Biochemist: A lone tryptophan marks one end of the helical site on this target, a metal-binding protein from Halorubrum. Here are the sequences.

Target: MRKKELVQTHALLLEATQYLIENENMPAEMISTYYALDVRPSSIHKSKQNHYEAITVLGNSIERWIEQTHTKNVDHPVN

Starting minibinder: MSASEVRKLLGILFPGEAARESGEEFDSAEEAYAFIERLIERMPDPEDRKLARKILRIFRRFVAMGIEFPPEFFERIARAQ

In silico complex, binder last:
Amino acid sequence: MRKKELVQTHALLLEATQYLIENENMPAEMISTYYALDVRPSSIHKSKQNHYEAITVLGNSIERWIEQTHTKNVDHPVN
Amino acid sequence: MSASEVRKLLGILFPGEAARESGEEFDSAEEAYAFIERLIERMPDPEDRKLARKILRIFRRFVAMGIEFPPEFFERIARAQ
């Protein structure tokens, strides 16, 4: 992928995460490892590998949240 | 997610390919996902394919959970460049 495409993909995942935190009760602490990397979509001068790692870490946190939430939602009794 | 929202995901992951299935909108989200998977298979770098598959998998799971992003979501990504 070109760096511009990686930066857009990074922005996609970060925007999705912010939506989940604000609207779907995703705990902000689930992305603490991502924040510790200190790489944001706006870090356009950082390397492709930096953005690649940030995307991977953020994606892993989202998938962990999905698994956690999907299990709760499926098991929730409905009238 | 609607086929329209999956089409916008396509435009983010493959910005040069967005006009491909010309004159034909996807009839369903599943058709749109199948098209994106074909584009992923053509990516030369195995690590890029792995990353793109992870992204696609995540958004398919959002659909299964009934998560819908607001219309301006994709516009914000275009501006966040």

How do they meet?

Structural biologist: The binder's fourth helix runs from target Tyr52 to that tryptophan, Trp65, while the next loop and fifth helix cover target Leu12 through Tyr19. All structures and binding effects here are computer predictions, not laboratory measurements. Each step modifies the template, meaning the best design so far.

Biochemist: What does I58A do in the fourth helix?

Structural biologist: Predicted affinity is essentially unchanged, so the template stays. Binder Ile58 rests against target Gly59 and Glu63, whereas alanine only grazes Ile62 and Ile66. Binder Lys54 now leans on Glu63, which may compensate.

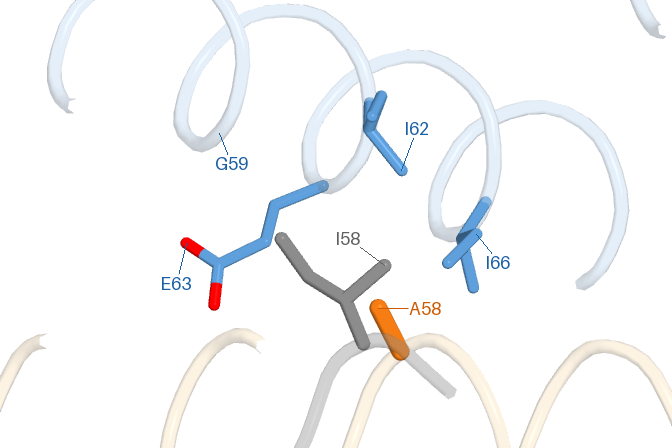
I58A beside target Gly59, Ile62, Glu63 and Ile66, with the old side chain gray, the new one orange and target residues blue. In every panel, a dashed line is a polar contact in that particular model; the text counts only contacts that most of the models share.

Biochemist: And F59W/F73L, in the fourth and fifth helices?

Structural biologist: That is a predicted gain, and it becomes the template. Binder Trp59 keeps phenylalanine's contact with target Leu12 and extends to Ala16. Binder Leu73 gives up both of those residues, retaining Glu15. The larger ring may take over nonpolar surface that the smaller leucine vacates, though neither replacement is tried alone.

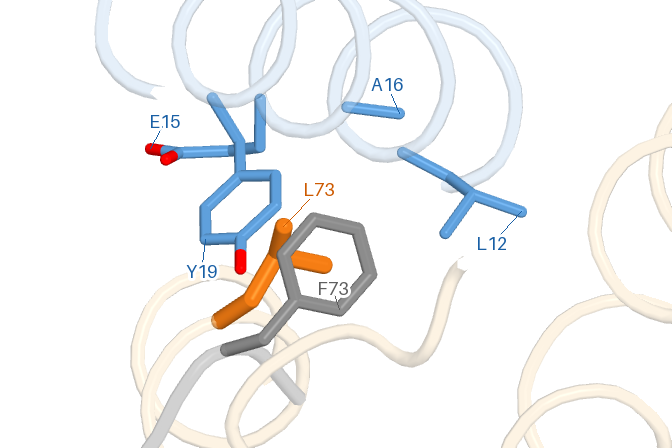
F73L with target Leu12, Glu15, Ala16 and Tyr19.

Biochemist: What about L51Y/I55L/F62E, all along the fourth helix?

Structural biologist: Predicted affinity is far lower, and the complex has no reliable arrangement. In the template, binder Leu51 touches target Tyr52 and Ile55, binder Ile55 touches target Thr9 and Leu13, and binder Phe62 lies against target Leu20, Ile62 and Ile66. Burying a carboxylate in that last, greasy patch is probably costly, but the other replacements could contribute.

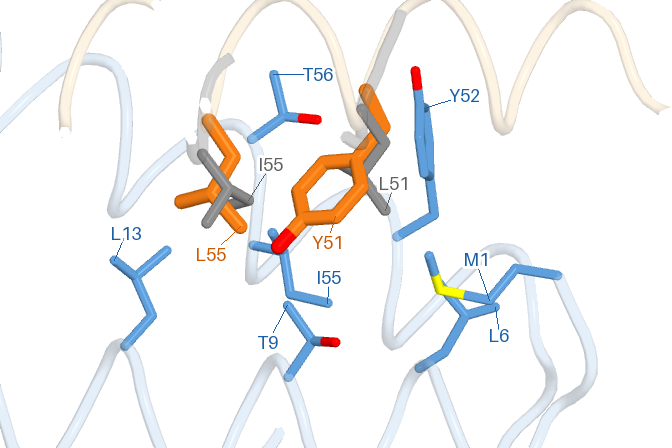
L51Y/I55L near target Thr9, Leu13, Tyr52 and Ile55.

Biochemist: How does I12L/P15Q fare, in the first two helices?

Structural biologist: It is inferior by the score. Binder Ile12 sits against target Gln8 and Leu12, and binder Pro15 against Glu5; neither new residue holds a stable contact. Isoleucine's branching and proline's rigidity may both help this edge fit.

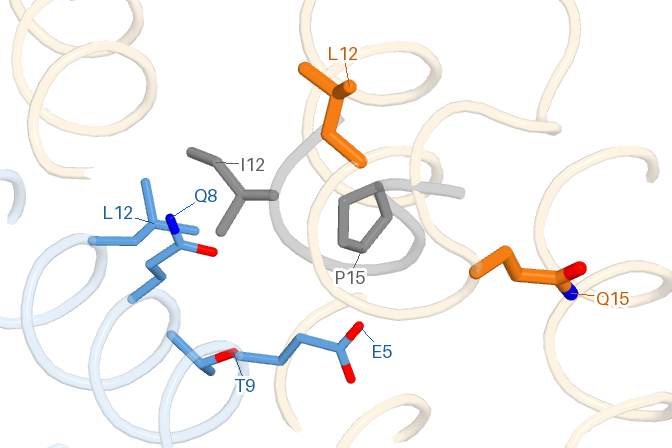
I12L/P15Q near target Glu5, Gln8, Thr9 and Leu12.

Biochemist: What happens with F69Y, in the loop after the fourth helix?

Structural biologist: Predicted affinity is lower. Binder Phe69 touches target Ala16, Tyr19 and Leu20, and tyrosine loses Leu20. The added hydroxyl presumably suits this nonpolar spot poorly and shifts the ring.

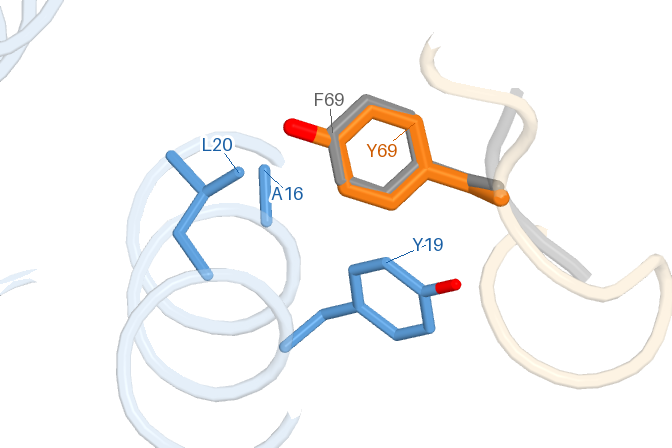
F69Y with target Ala16, Tyr19 and Leu20.

Biochemist: Next is L51K/R57H/F74A, across the fourth and fifth helices.

Structural biologist: The predicted loss is large, with no trustworthy placement of the binder. Lysine puts a charge where binder Leu51 meets target Tyr52 and Ile55. Histidine replaces the arginine that pairs with target Glu63, and alanine removes a ring from target Leu12. Any of these could be responsible.

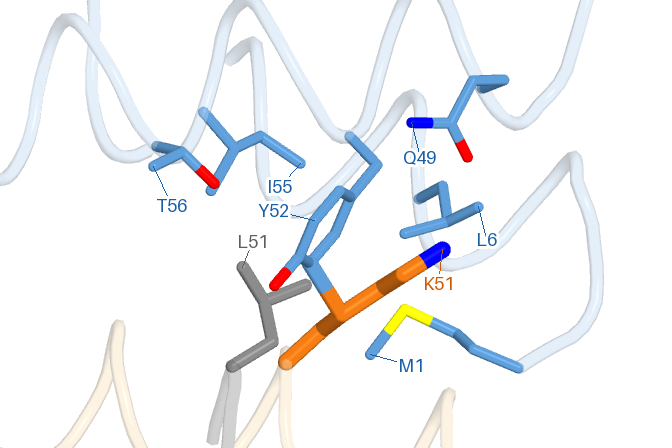
L51K near target Gln49, Tyr52, Ile55 and Thr56.

Biochemist: And F69Y/P70E together in the loop?

Structural biologist: That design is far inferior by the score. Binder Tyr69 now touches only target Tyr19, and Glu70 loses proline's contact with that same ring. Binder Ile67 also leaves target Leu20 and Glu24. Since F69Y alone costs less, replacing proline seems to add harm, perhaps by loosening the loop.

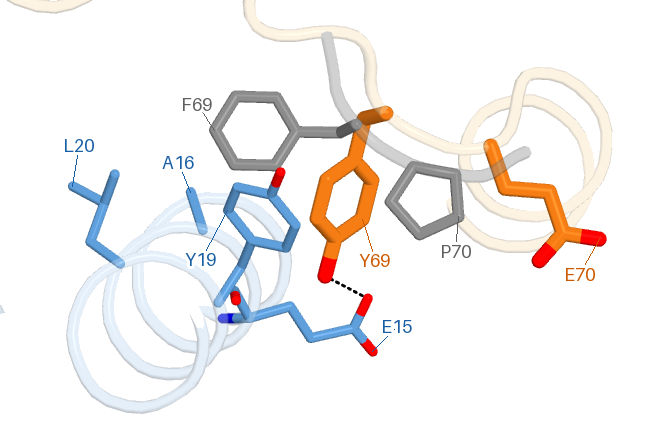
F69Y/P70E near target Glu15, Ala16, Tyr19 and Leu20.

Biochemist: What comes of M43L/I55V, before and within the fourth helix?

Structural biologist: The two designs are about level by the score, so the template stands. Binder Leu43 drops methionine's contact with target Met1, and the shorter Val55 only brushes target Thr9, Leu12 and Leu13. Apparently these positions tolerate looser packing when they stay nonpolar.

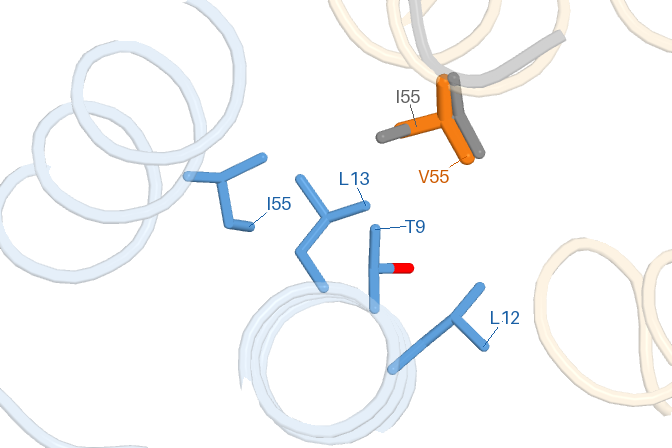
I55V with target Thr9, Leu12 and Leu13.

Biochemist: How about R57F/P70K, in the fourth helix and the following loop?

Structural biologist: It brings a predicted loss. Binder Phe57 lies against target Glu63 but cannot form arginine's salt bridge, and binder Arg61 loses its own with Glu67. Binder Lys70 fails to keep proline's contact with target Tyr19, while Phe69 slips off Leu20. This step alone cannot separate the helix effect from the loop effect.

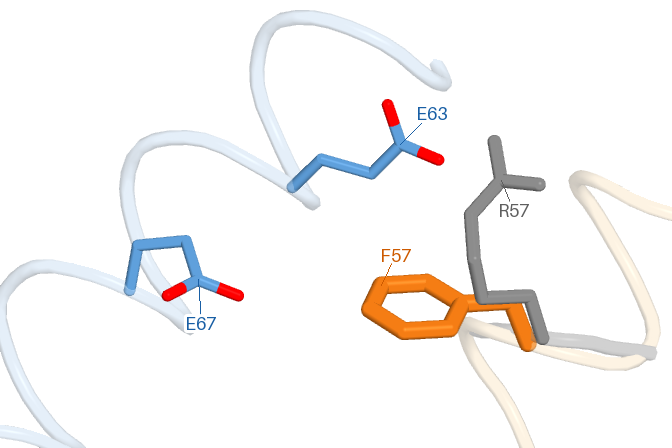
R57F with target Glu63 and Glu67.

Biochemist: What does M65A do, at the end of the fourth helix?

Structural biologist: Predicted affinity holds about steady, and the template is kept. Binder Met65 touches target Trp65, Ile66 and Thr69, all of which alanine gives up. Binder Arg61 gains a salt bridge with target Glu63, so either that compensates or the methionine contributes little.

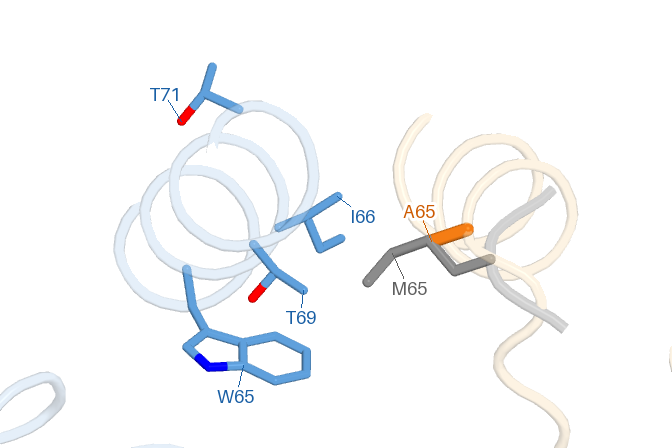
M65A near target Trp65, Ile66 and Thr69.

Biochemist: And L51I/R57F, both in that helix?

Structural biologist: There is no clear predicted gain or loss, so neither is carried forward. Binder Ile51 preserves leucine's contacts with target Tyr52 and Ile55, while Phe57 hardly reaches Glu63. The Arg57 salt bridge thus looks dispensable here, making P70K the likelier cause of the loss with R57F/P70K.

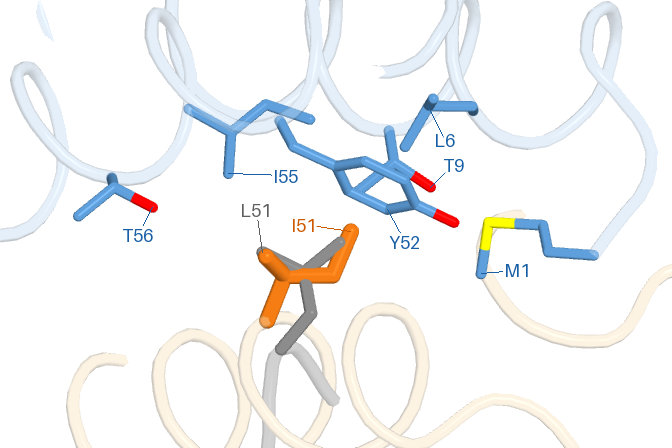
L51I near target Thr9, Tyr52, Ile55 and Thr56.

Biochemist: What about E47R/K54F, toward the start of the same helix?

Structural biologist: Predicted affinity is higher, and this is the new template. Binder Glu47 only skims target Tyr52, whereas arginine lies against it and hydrogen bonds to Gln49. Binder Phe54 trades lysine's hydrogen bond to target Asn60 and salt bridge with Glu63 for packing across Thr56, Gly59 and Asn60. Glycine leaves room that a flat ring can plausibly cover, and binder Arg61 picks up the pairing with Glu63. The credit could belong to either replacement.

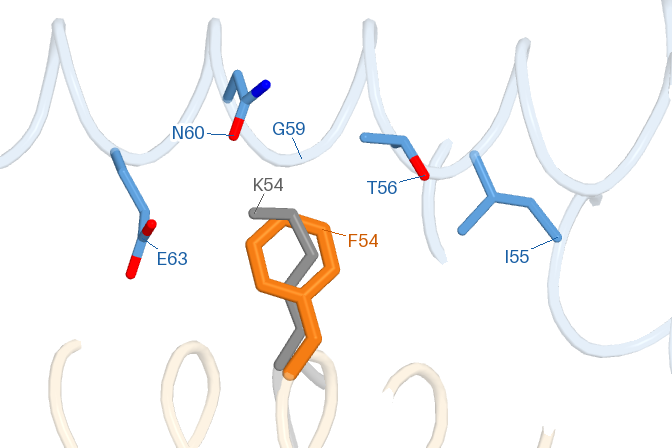
K54F with target Thr56, Gly59, Asn60 and Glu63.

Biochemist: How does P15D do, in the second helix?

Structural biologist: The result is inferior by the score. Proline's packing against target Glu5 gives way to a backbone hydrogen bond. Aspartate brings like charges together, but the design with neutral glutamine here also does worse, so losing proline's shape may be the common cause.

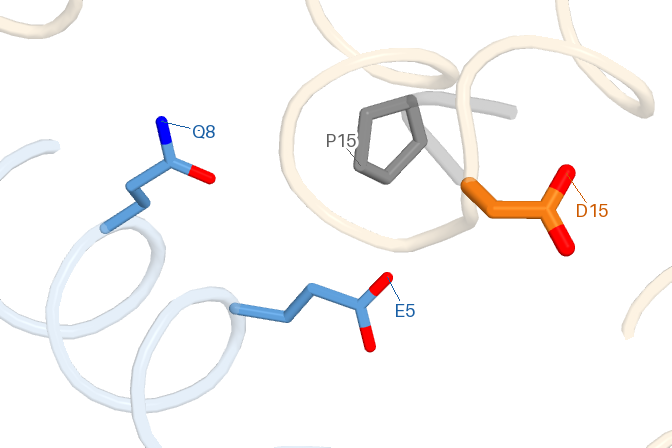
P15D near target Glu5 and Gln8.

Biochemist: And I77A, in the fifth helix?

Structural biologist: This gives a predicted gain and is adopted as the template. Binder Ile77 touches target Gln8, Ala11, Leu12 and Glu15; alanine keeps just Ala11 and Leu12. Its neighbours make new contacts, however. Binder Arg76 packs against target Glu15, the Ala78 backbone hydrogen bonds to Gln8, and Ala80 also meets Gln8. A smaller side chain probably lets the helix settle closer.

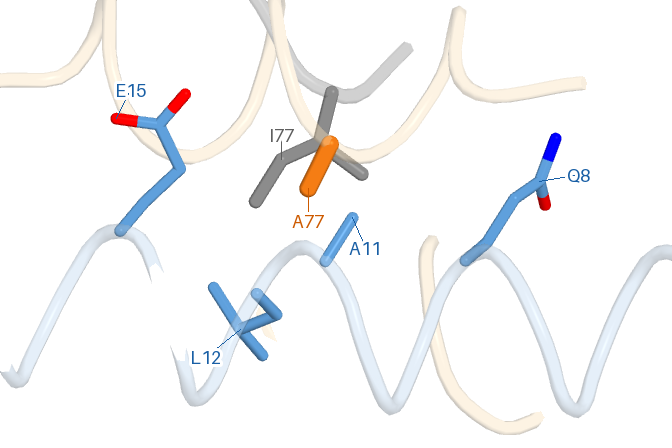
I77A with target Gln8, Ala11, Leu12 and Glu15.

Biochemist: What follows from A52L/V63S/F74Y, in the fourth and fifth helices?

Structural biologist: It is superior by the score, so all three enter the template. Binder Leu52 reaches target Met1, which alanine does not. Position 63 stays off the target with either side chain, and Tyr74 keeps phenylalanine's contact with target Leu12. Binder Leu13 also gains target Thr9, and Trp59 gains target Leu13. Fuller nonpolar packing may explain the result, but no replacement is isolated.

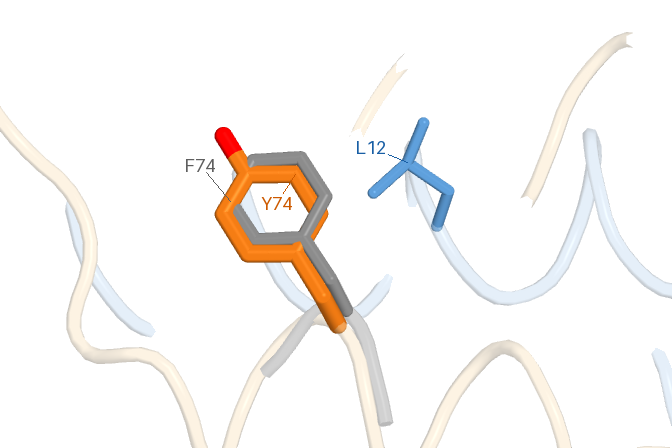
F74Y with target Leu12.

Biochemist: And R47K/Q81E, in the fourth helix and at the C terminus?

Structural biologist: Predicted affinity is much the same, leaving the template in place. Binder Lys47 reproduces arginine's contacts with target Gln49 and Tyr52, so either long, positive side chain seems to serve. Residue 81 only skirts target Val7, Pro41 and Ile44, before and after.

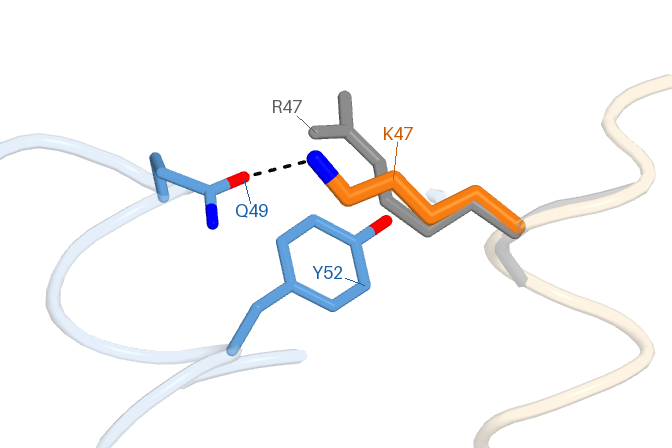
R47K with target Gln49 and Tyr52.

Biochemist: Which design is best overall?

Structural biologist: The one combining F59W/F73L, E47R/K54F, I77A and A52L/V63S/F74Y. Its predicted affinity is far higher than the starting design's, and its interface is modelled with confidence.

Final minibinder: MSASEVRKLLGILFPGEAARESGEEFDSAEEAYAFIERLIERMPDPRDRKLLRFILRIWRRFSAMGIEFPPELYERAARAQ

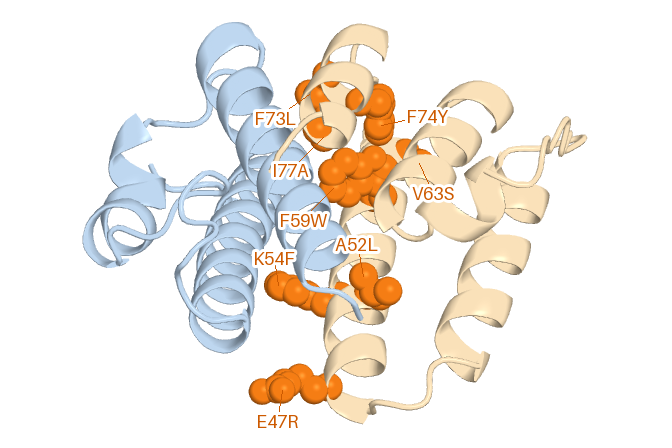
The final complex, with the target pale blue, the binder pale orange and side chains that differ from the start as orange spheres.

Biochemist: So what does this target want from a binder?

Structural biologist: The predictions favor a nonpolar face along the binder's fourth helix. That means leucine or isoleucine at 51 against target Tyr52 and Ile55, isoleucine or valine at 55, and phenylalanine at 62 against target Leu20, Ile62 and Ile66. The improving combinations add binder Trp59 over target Leu12 and Ala16, Phe54 over target Gly59, and Leu52 by target Met1.

Around that face, they favor arginine or lysine at binder 47 for target Gln49, with Arg61 facing the acidic Glu63 and Glu67. Binder Phe69 and Pro70 suit target Tyr19, Pro15 suits target Glu5, and a small residue at 77 suits target Ala11 and Leu12. Binder positions 57, 58 and 65 appear more forgiving.

They disfavor a hydroxyl on the ring at 69 and replacing either of those prolines. Charges at binder 51 or 62 also look best avoided, although that evidence comes only from combined replacements.